Designing a nanobody against a Myxococcota tetratricopeptide repeat protein

Target sequence: MGIRAATCACLLIGVSLATTSQAQGTAKQDKPAKADSGAVKKDPDGLKGISPFWEAVNRGNSAYIARDYDKAITEFREAITKEPQNALGHYRMAEAQRAKGDLPAAEASLTDALRYAGNNPPLRAKIQFLMADLKEREKAYDDAIAKWTDYEGAAAKPESKAYAETAPERKKRIETWKQLVKDYGAVKARIAKRLAEDDKK

Starting nanobody, numbered sequentially along the chain: EVQLLESGGGLVQPGGSLRLSCAASGRTLSNFFLAWFRQAPGKERELVSEIFVSGIAIYADSVKGRFTISRDNSKNTLYLQMNSLKPEDTAVYYCNAELTTGYYTLDYWGQGTLVTVSS

A model of the two together, with the target as the first chain:
Amino acid sequence: MGIRAATCACLLIGVSLATTSQAQGTAKQDKPAKADSGAVKKDPDGLKGISPFWEAVNRGNSAYIARDYDKAITEFREAITKEPQNALGHYRMAEAQRAKGDLPAAEASLTDALRYAGNNPPLRAKIQFLMADLKEREKAYDDAIAKWTDYEGAAAKPESKAYAETAPERKKRIETWKQLVKDYGAVKARIAKRLAEDDKK
Amino acid sequence: EVQLLESGGGLVQPGGSLRLSCAASGRTLSNFFLAWFRQAPGKERELVSEIFVSGIAIYADSVKGRFTISRDNSKNTLYLQMNSLKPEDTAVYYCNAELTTGYYTLDYWGQGTLVTVSS
Repeated sequence: MGIRAATCACLLIGVSLATTSQAQGTAKQDKPAKADSGAVKKDPDGLKGISPFWEAVNRGNSAYIARDYDKAITEFREAITKEPQNALGHYRMAEAQRAKGDLPAAEASLTDALRYAGNNPPLRAKIQFLMADLKEREKAYDDAIAKWTDYEGAAAKPESKAYAETAPERKKRIETWKQLVKDYGAVKARIAKRLAEDDKK
Repeated sequence: EVQLLESGGGLVQPGGSLRLSCAASGRTLSNFFLAWFRQAPGKERELVSEIFVSGIAIYADSVKGRFTISRDNSKNTLYLQMNSLKPEDTAVYYCNAELTTGYYTLDYWGQGTLVTVSS
């Protein structure tokens, strides 16, 4: 929406005003006496002390590795507060919520992540993969098929670096399972009917 | 379709409180991004607060600590609790609901409810 897009730009500026409170904090930070080389090599997943967002993501990642999922969620929530429009924070929180077994929370966080993943094809594919996988785990199979179709579209882009063939494989697995359940139900019904007839004797 | 209906506006003295509600009909809002905007006379519409599907809330600096956004998915309703109201909070408040599937966005607005803060 134009207001949403302009408001997202203004909201990004407004969220950047919350980020600007962070930037104001950065402006109030002590100035390093001298840059060592003027070149700083950054690991986007491992940066510390340069961005409050990345500091929180790093703490969350460390907690996740330690299997402290409550702490991981807390830290990823802090990251989201610093950069609400950054899909990574939402996605990492979803991963931690899934690992904790809170599937509804994970789905909510993935919905939030997807909103902001348009400029990051690899992350978008990861988000949609997990959305589909969660529906499958919940046995919401019609929804899972729809989500695997969404994933297939995202994964088809070379930039995603994703394997699109997972989608038809998972959809076929779902279809096979539904047929097995149908066949088992028919067998169970025949056995129950035979037992009822025998009892009449 | 989705229809949004705001309520809870009115006249209140500085320092007072109001609770705005936005009831939705037509669809459940559980997967929507929900927000409150406001527009004061002669000013542009501005974001007041937004609540993500995850439940994380963000606030404009001018209302942080005084306003609380919340949603009740069982009642299909968005709320804004406004405390410590100031004359500069006087505005028409609008409910907004956005649904995105990653490639398209559906966007719905209420008609607004007037909040007047004056002595």

All structures and binding effects here, however plausible, are computed predictions rather than measurements.

What does F33E do to the starting design? The binder's F33, in CDR1, rests against the target's T111, D112 and R115.

Result: The variant ranks far worse, and no reliable pose emerges. Glutamate probably fails because it trades a nonpolar ring for a negative charge near the target's acidic D112. The starting design remains the current lead.

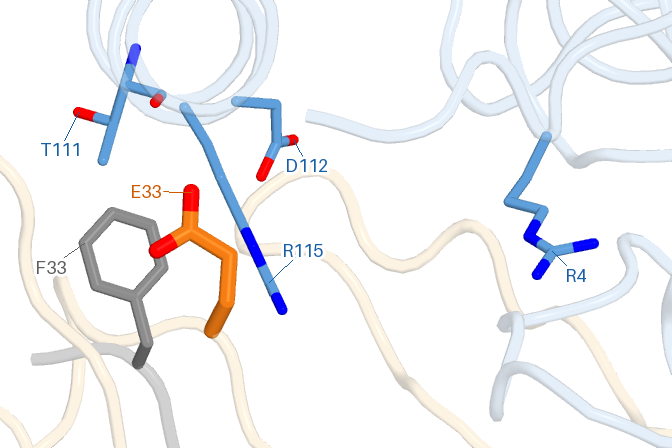
F33E near target T111, D112 and R115, with the old side chain in gray, the new one in orange and target residues in blue. Each close-up shows one of several predicted models, with close polar atoms joined by dashes; the text counts only contacts that most of the models share.

How does I58V+L99R fare? The binder's I58, in CDR2, touches the target's loop residue P84, while L99 in CDR3 has no lasting contact.

Result: Predicted affinity increases, and this variant becomes the current lead. V58 still meets P84, and R99 finds no steady partner. The pose shifts and the binder's V53 stops packing against target D112, but these contacts do not explain the gain or show which mutation causes it.

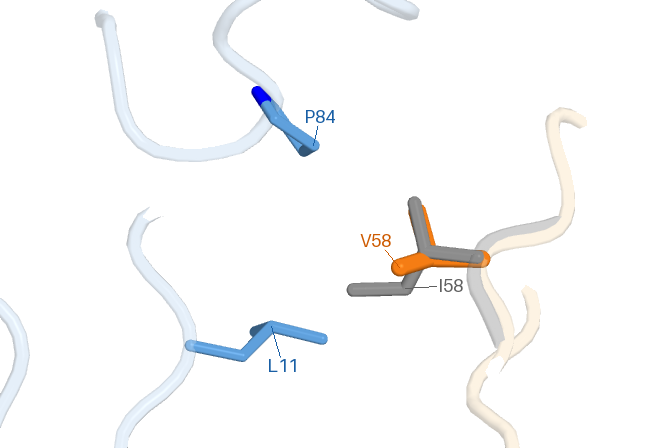
I58V with target L11 and P84, the old binder overlaid on the new pose.

What about F52M+V53Y+T101A? In CDR2, F52 lies against the target's P84, H90, D112 and Y116, while V53 touches A108 and T111 and hydrogen-bonds to D112 through its backbone. T101 in CDR3 has no stable contact.

Result: The combination is predicted to be very harmful, leaving the pose uncertain. Losing a well-surrounded ring while enlarging its neighbor could spoil the fit of CDR2, though no mutation is isolated.

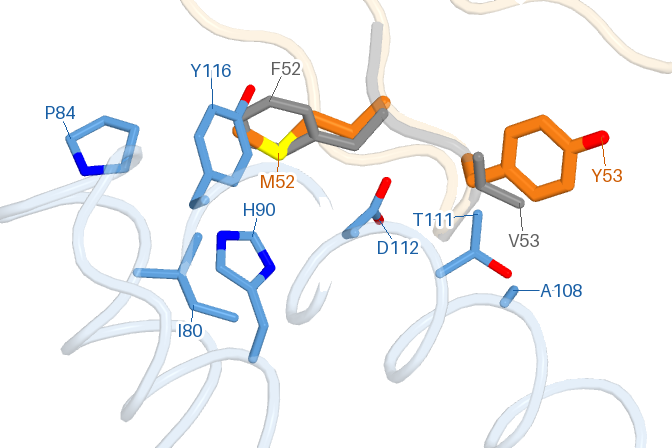
F52M and V53Y among target P84, H90, A108, T111, D112 and Y116.

What happens with S54T+T105S+Y108R? The binder's S54, in CDR2, hydrogen-bonds to target D112 through both backbone and side chain. In CDR3, T105 grazes target T26 and Y108 has no steady partner.

Result: Predicted affinity decreases sharply. T54 keeps the bonds and adds contact with target M93, A108 and S109, while S105 and R108 hold nothing. The pose moves, and the binder's I56 loses M93. The added methyl may crowd the site, although the CDR3 mutations could contribute.

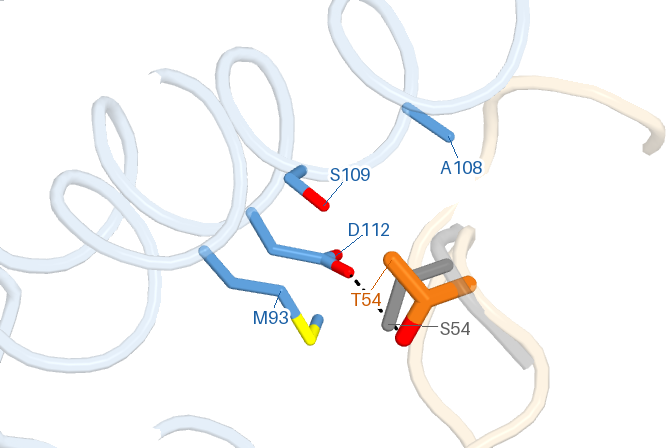
S54T beside target M93, A108, S109 and D112.

What is the effect of N31D+F33K+E50P? The binder's N31, in CDR1, brushes target T111, and F33 covers T111, D112 and R115. E50 in CDR2 forms salt bridges with target K34 and R115.

Result: The set is predicted to be harmless but no improvement. In a shifted pose, D31 still brushes T111, K33 packs only against R115, and P50 has no steady contact. The salt bridges appear dispensable, and lysine's long hydrocarbon stem may partly stand in for the ring.

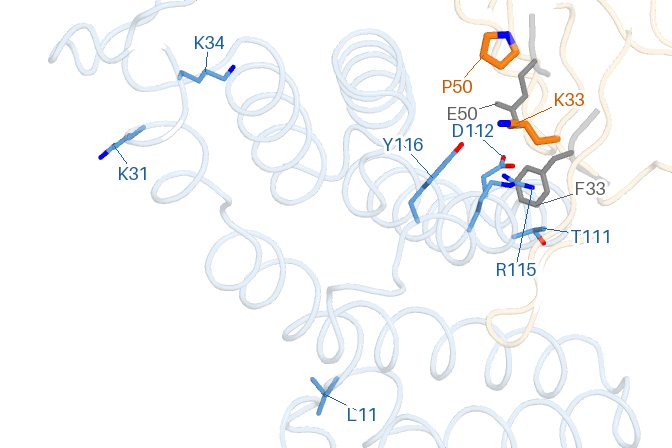
F33K and E50P with target K34, T111, D112, R115 and Y116.

What does G102A do alone? The binder's G102, in CDR3, makes only glancing contact with target R124.

Result: The variant ranks about level with the current lead and is not kept. The pose adjusts, and A102 makes a backbone hydrogen bond to R124 and touches target D150. The methyl seems to fit without bringing a clear benefit.

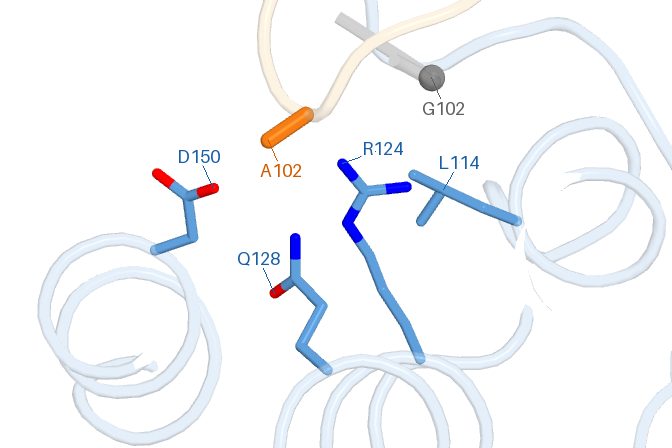
G102A near target L114, R124, Q128 and D150, the old binder overlaid on the new pose.

How does S54A+E98R+D107E compare? The binder's S54 bonds to target D112. In CDR3, E98 forms salt bridges with target K31 and R115, and D107 sits near the like-charged target D30.

Result: It ranks worse. A54 touches target A108 and keeps the backbone bond to D112, but has no hydroxyl to offer. R98 puts a positive charge beside R115, and E107 has no lasting contact. The lost bond and the repulsion are both plausible causes.

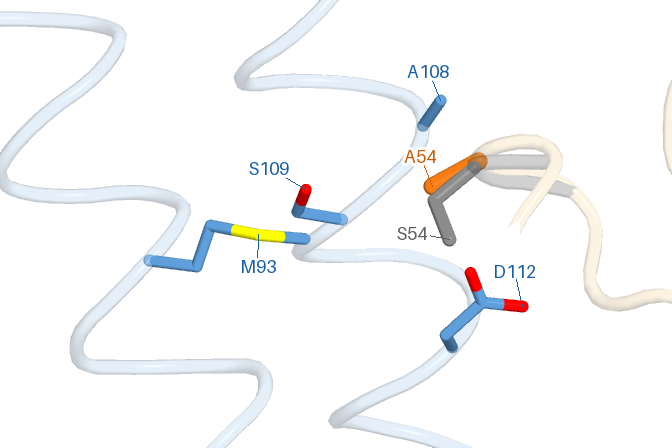
S54A with target M93, A108, S109 and D112.

What comes of L29I+E98V+G102A? The binder's L29, in CDR1, has no steady contact, E98 pairs with target K31 and R115, and G102 skims R124.

Result: The combination is predicted to be helpful and becomes the current lead. V98 packs against R115, A102 engages R124 and D150, and I29 stays off the interface. As the pose shifts, the binder's T100 gains target L114 and V53 regains D112, while F33 leaves T111 and D112 and E50 loses its salt bridge to R115. Nonpolar packing may suit this arginine's stem well. G102A alone changed little, so the gain probably involves at least one of the other mutations.

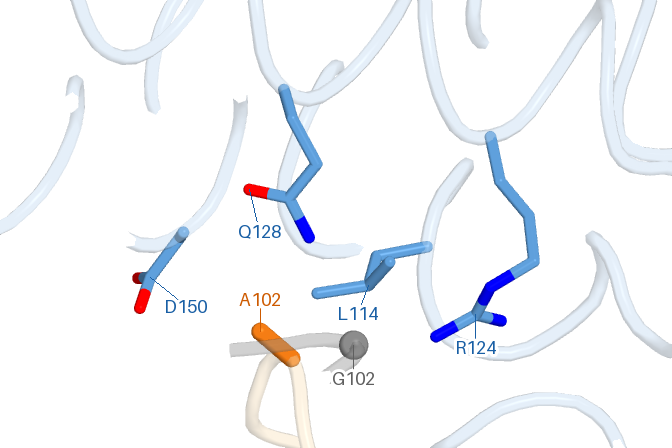
G102A beside target L114, R124, Q128 and D150.

What follows from F33Y+S54E+Y104R? The binder's F33 now touches only target R115, S54 bonds to D112, and Y104 in CDR3 has no stable partner.

Result: Predicted affinity decreases. Y33 stays on R115, and R104 remains unengaged. E54 hydrogen-bonds to target H90, packs among M93, A108, S109 and D112, and keeps the backbone bond. However, it replaces the hydroxyl's bond to D112 with a nearby negative charge, which likely outweighs the added contacts.

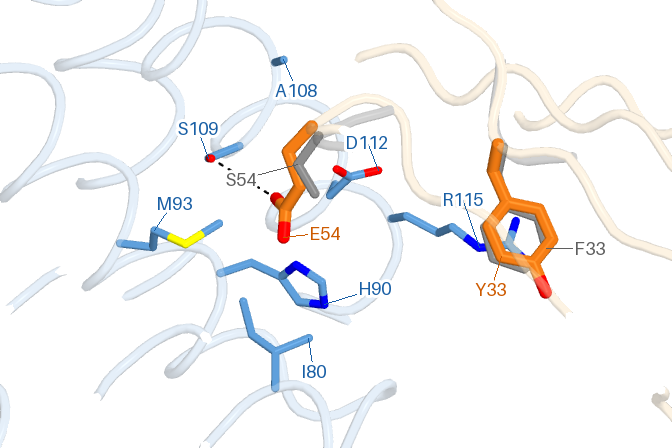
S54E and F33Y with target H90, M93, A108, S109, D112 and R115.

How does Y103K+Y104I+L106Y turn out? In the binder's CDR3, Y103 packs against target D150 and hydrogen-bonds to it, while Y104 and L106 have no consistent contact.

Result: The ranking is essentially unchanged, so the current lead stays. K103 only grazes D150 in an altered pose, and I104 and Y106 find no partner. The tyrosine's hold on D150 appears to matter little.

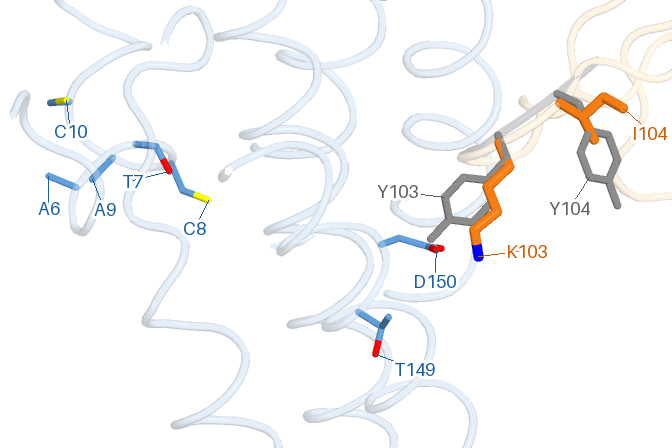
Y103K and Y104I with target C8, A9, C10, T149 and D150.

What does S54N+L106R+D107V bring? The binder's S54 bonds to target D112, and neither L106 nor D107 steadily touches the target.

Result: The variant is predicted to be harmful. N54 preserves the bonds to D112, adds one to target S109, and packs against A108 and S109, while R106 and V107 make no lasting contact. The contacts give no clear reason, though a larger residue at 54 may force a less favorable pose.

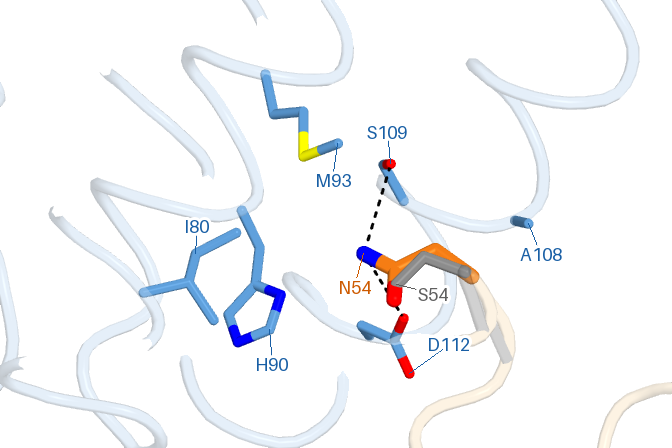
S54N among target H90, M93, A108, S109 and D112.

What happens with F33I? In the current lead, the binder's F33 leans on target R115 alone.

Result: This variant ranks better and becomes the current lead. I33 touches both R115 and Y116, and the pose shifts so that the binder's E50 hydrogen-bonds to Y116. A branched aliphatic side chain seems to fit this helix surface better than the flat ring.

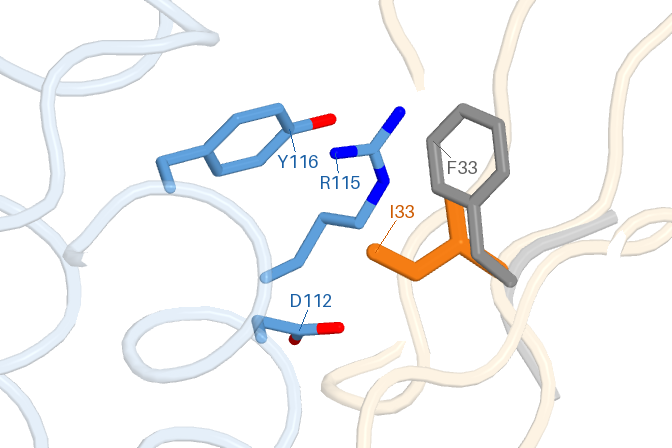
F33I beside target D112, R115 and Y116.

What is the outcome of I56F+A102G? The binder's I56, in CDR2, sits against target R77, I80 and M93. A102 touches D150 and bonds to R124 through its backbone.

Result: Predicted affinity decreases greatly. F56 keeps R77 and I80 but loses M93. G102 retains its backbone bond but leaves D150, and the binder's Y103 also trades D150 for R124. A rigid ring may fit poorly at 56, and glycine may loosen CDR3, but the effects cannot be separated.

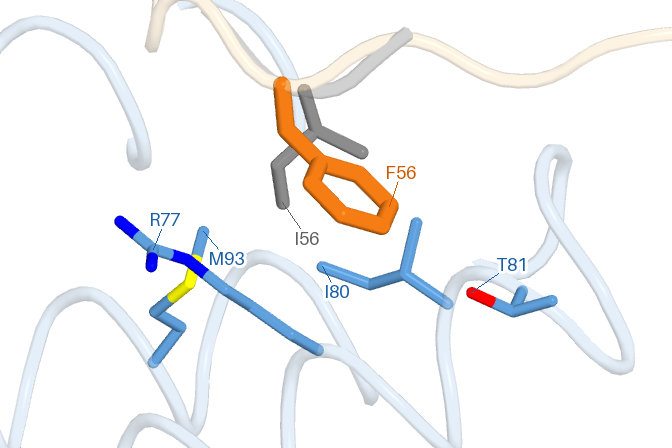
I56F with target R77, I80, T81 and M93.

What about I56M? The mutation again replaces the binder residue touching target R77, I80 and M93.

Result: It is predicted to be harmless, without displacing the current lead. M56 keeps R77 and I80 and exchanges M93 for T81, while the shifted pose brings the binder's I33 onto target D112. A flexible nonpolar chain seems acceptable, so losing M93 is unlikely by itself to explain the previous variant.

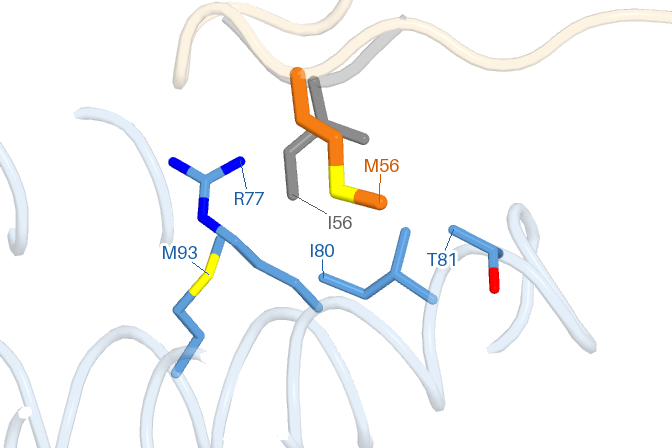
I56M with target R77, I80, T81 and M93.

How does S54F+V98Q perform? The binder's S54 bonds to target D112, and V98 rests on R115.

Result: The pair ranks much worse. F54 reaches target M93, Q97, A105 and A108 but keeps only the backbone bond to D112. Q98 hydrogen-bonds to R115 in place of packing, and the pose shifts. Bulk and a missing hydroxyl at 54 are likely liabilities, though Q98 may share the cost.

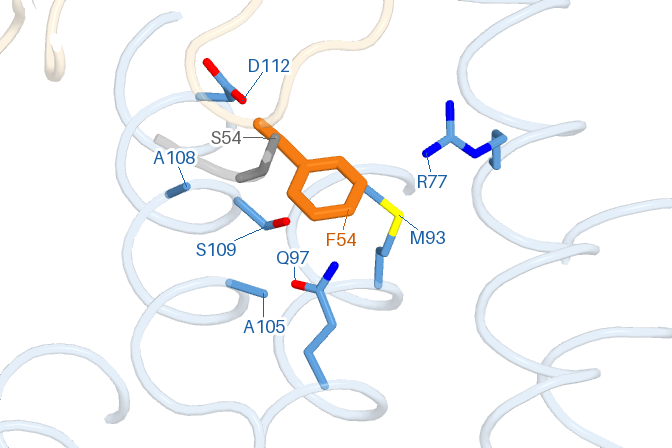
S54F among target M93, Q97, A105, A108 and D112.

What does S54A+A102L do? The binder's S54 bonds to target D112, while A102 engages R124 and D150.

Result: The mutations together are predicted to be harmful. A54 touches target A108 and S109 and bonds to D112 only through its backbone. L102 keeps alanine's contacts and adds Q128. Since position 102 loses no contact, the missing serine hydroxyl is the likelier cause.

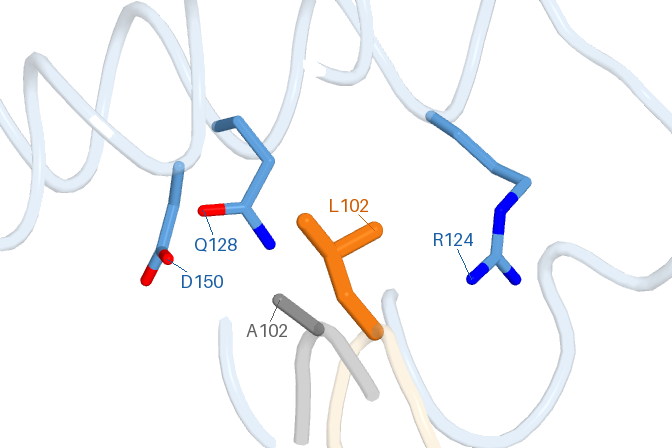
A102L beside target R124, Q128 and D150.

What is the effect of I56V+Y103S? The binder's I56 touches target R77, I80 and M93, and Y103 packs against and bonds to D150.

Result: Predicted affinity holds roughly steady, and the current lead stays. V56 loses M93, S103 has no steady contact, and the binder's F52 picks up target I80. Contacts with M93 and from Y103 again look optional.

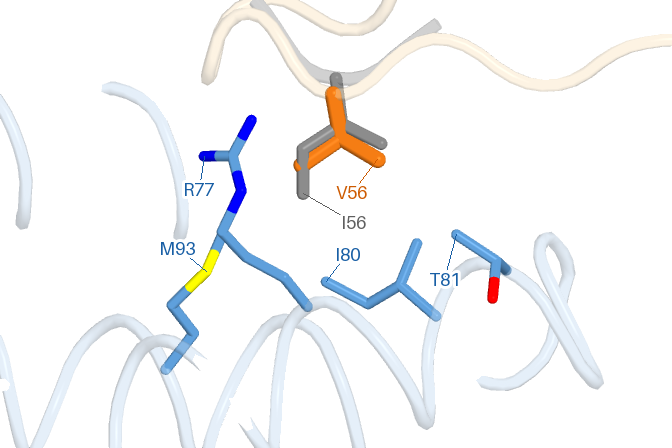
I56V with target R77, I80, T81 and M93.

How does I33V fare? The binder's I33 lies against target R115 and Y116.

Result: It ranks worse and is not kept. V33 still touches R115 but no longer Y116. Valine is one carbon shorter, which suggests that isoleucine's reach toward Y116 underlies its advantage.

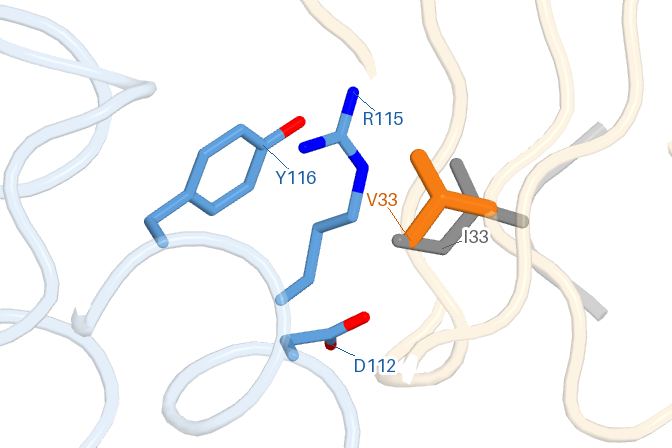
I33V beside target D112, R115 and Y116.

The best design overall carries L29I+F33I+I58V+E98V+L99R+G102A. It ranks far better than the start, and its interface is predicted with confidence.

Final sequence: EVQLLESGGGLVQPGGSLRLSCAASGRTISNFILAWFRQAPGKERELVSEIFVSGIAVYADSVKGRFTISRDNSKNTLYLQMNSLKPEDTAVYYCNAVRTTAYYTLDYWGQGTLVTVSS

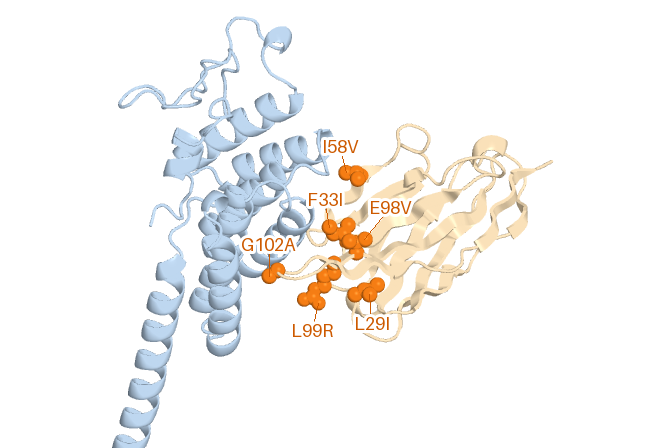
The whole final complex, with the target in pale blue, the binder in pale orange and the side chains that differ from the start as orange spheres.

What does this target want from a binder? The predictions favor a close fit around the target helix bearing D112, R115 and Y116. In CDR2, they favor an aromatic F52 against P84, H90, D112 and Y116, a compact V53, and a small S54 that bonds to D112 through backbone and hydroxyl. Every variant replacing S54 ranks worse, although each also carries other mutations. Binder position 56 accepts isoleucine, methionine or valine against target R77 and I80, and V58 suffices to cover P84.

Around target R115, the predictions favor nonpolar packing from the binder's I33 and V98, with T100 alongside, and salt bridges appear unnecessary. I33 has the clearest individual support, reaching the same Y116 to which the binder's E50 hydrogen-bonds. In CDR3, the backbones of T101 and A102 hold target R124, while position 103 tolerates varied side chains.

The predictions disfavor glutamate or valine at binder position 33 and, less certainly, bulk at 53 or 54, a ring at 56, and like charges facing target D112 or R115. Additional contacts alone do not reliably improve predicted affinity.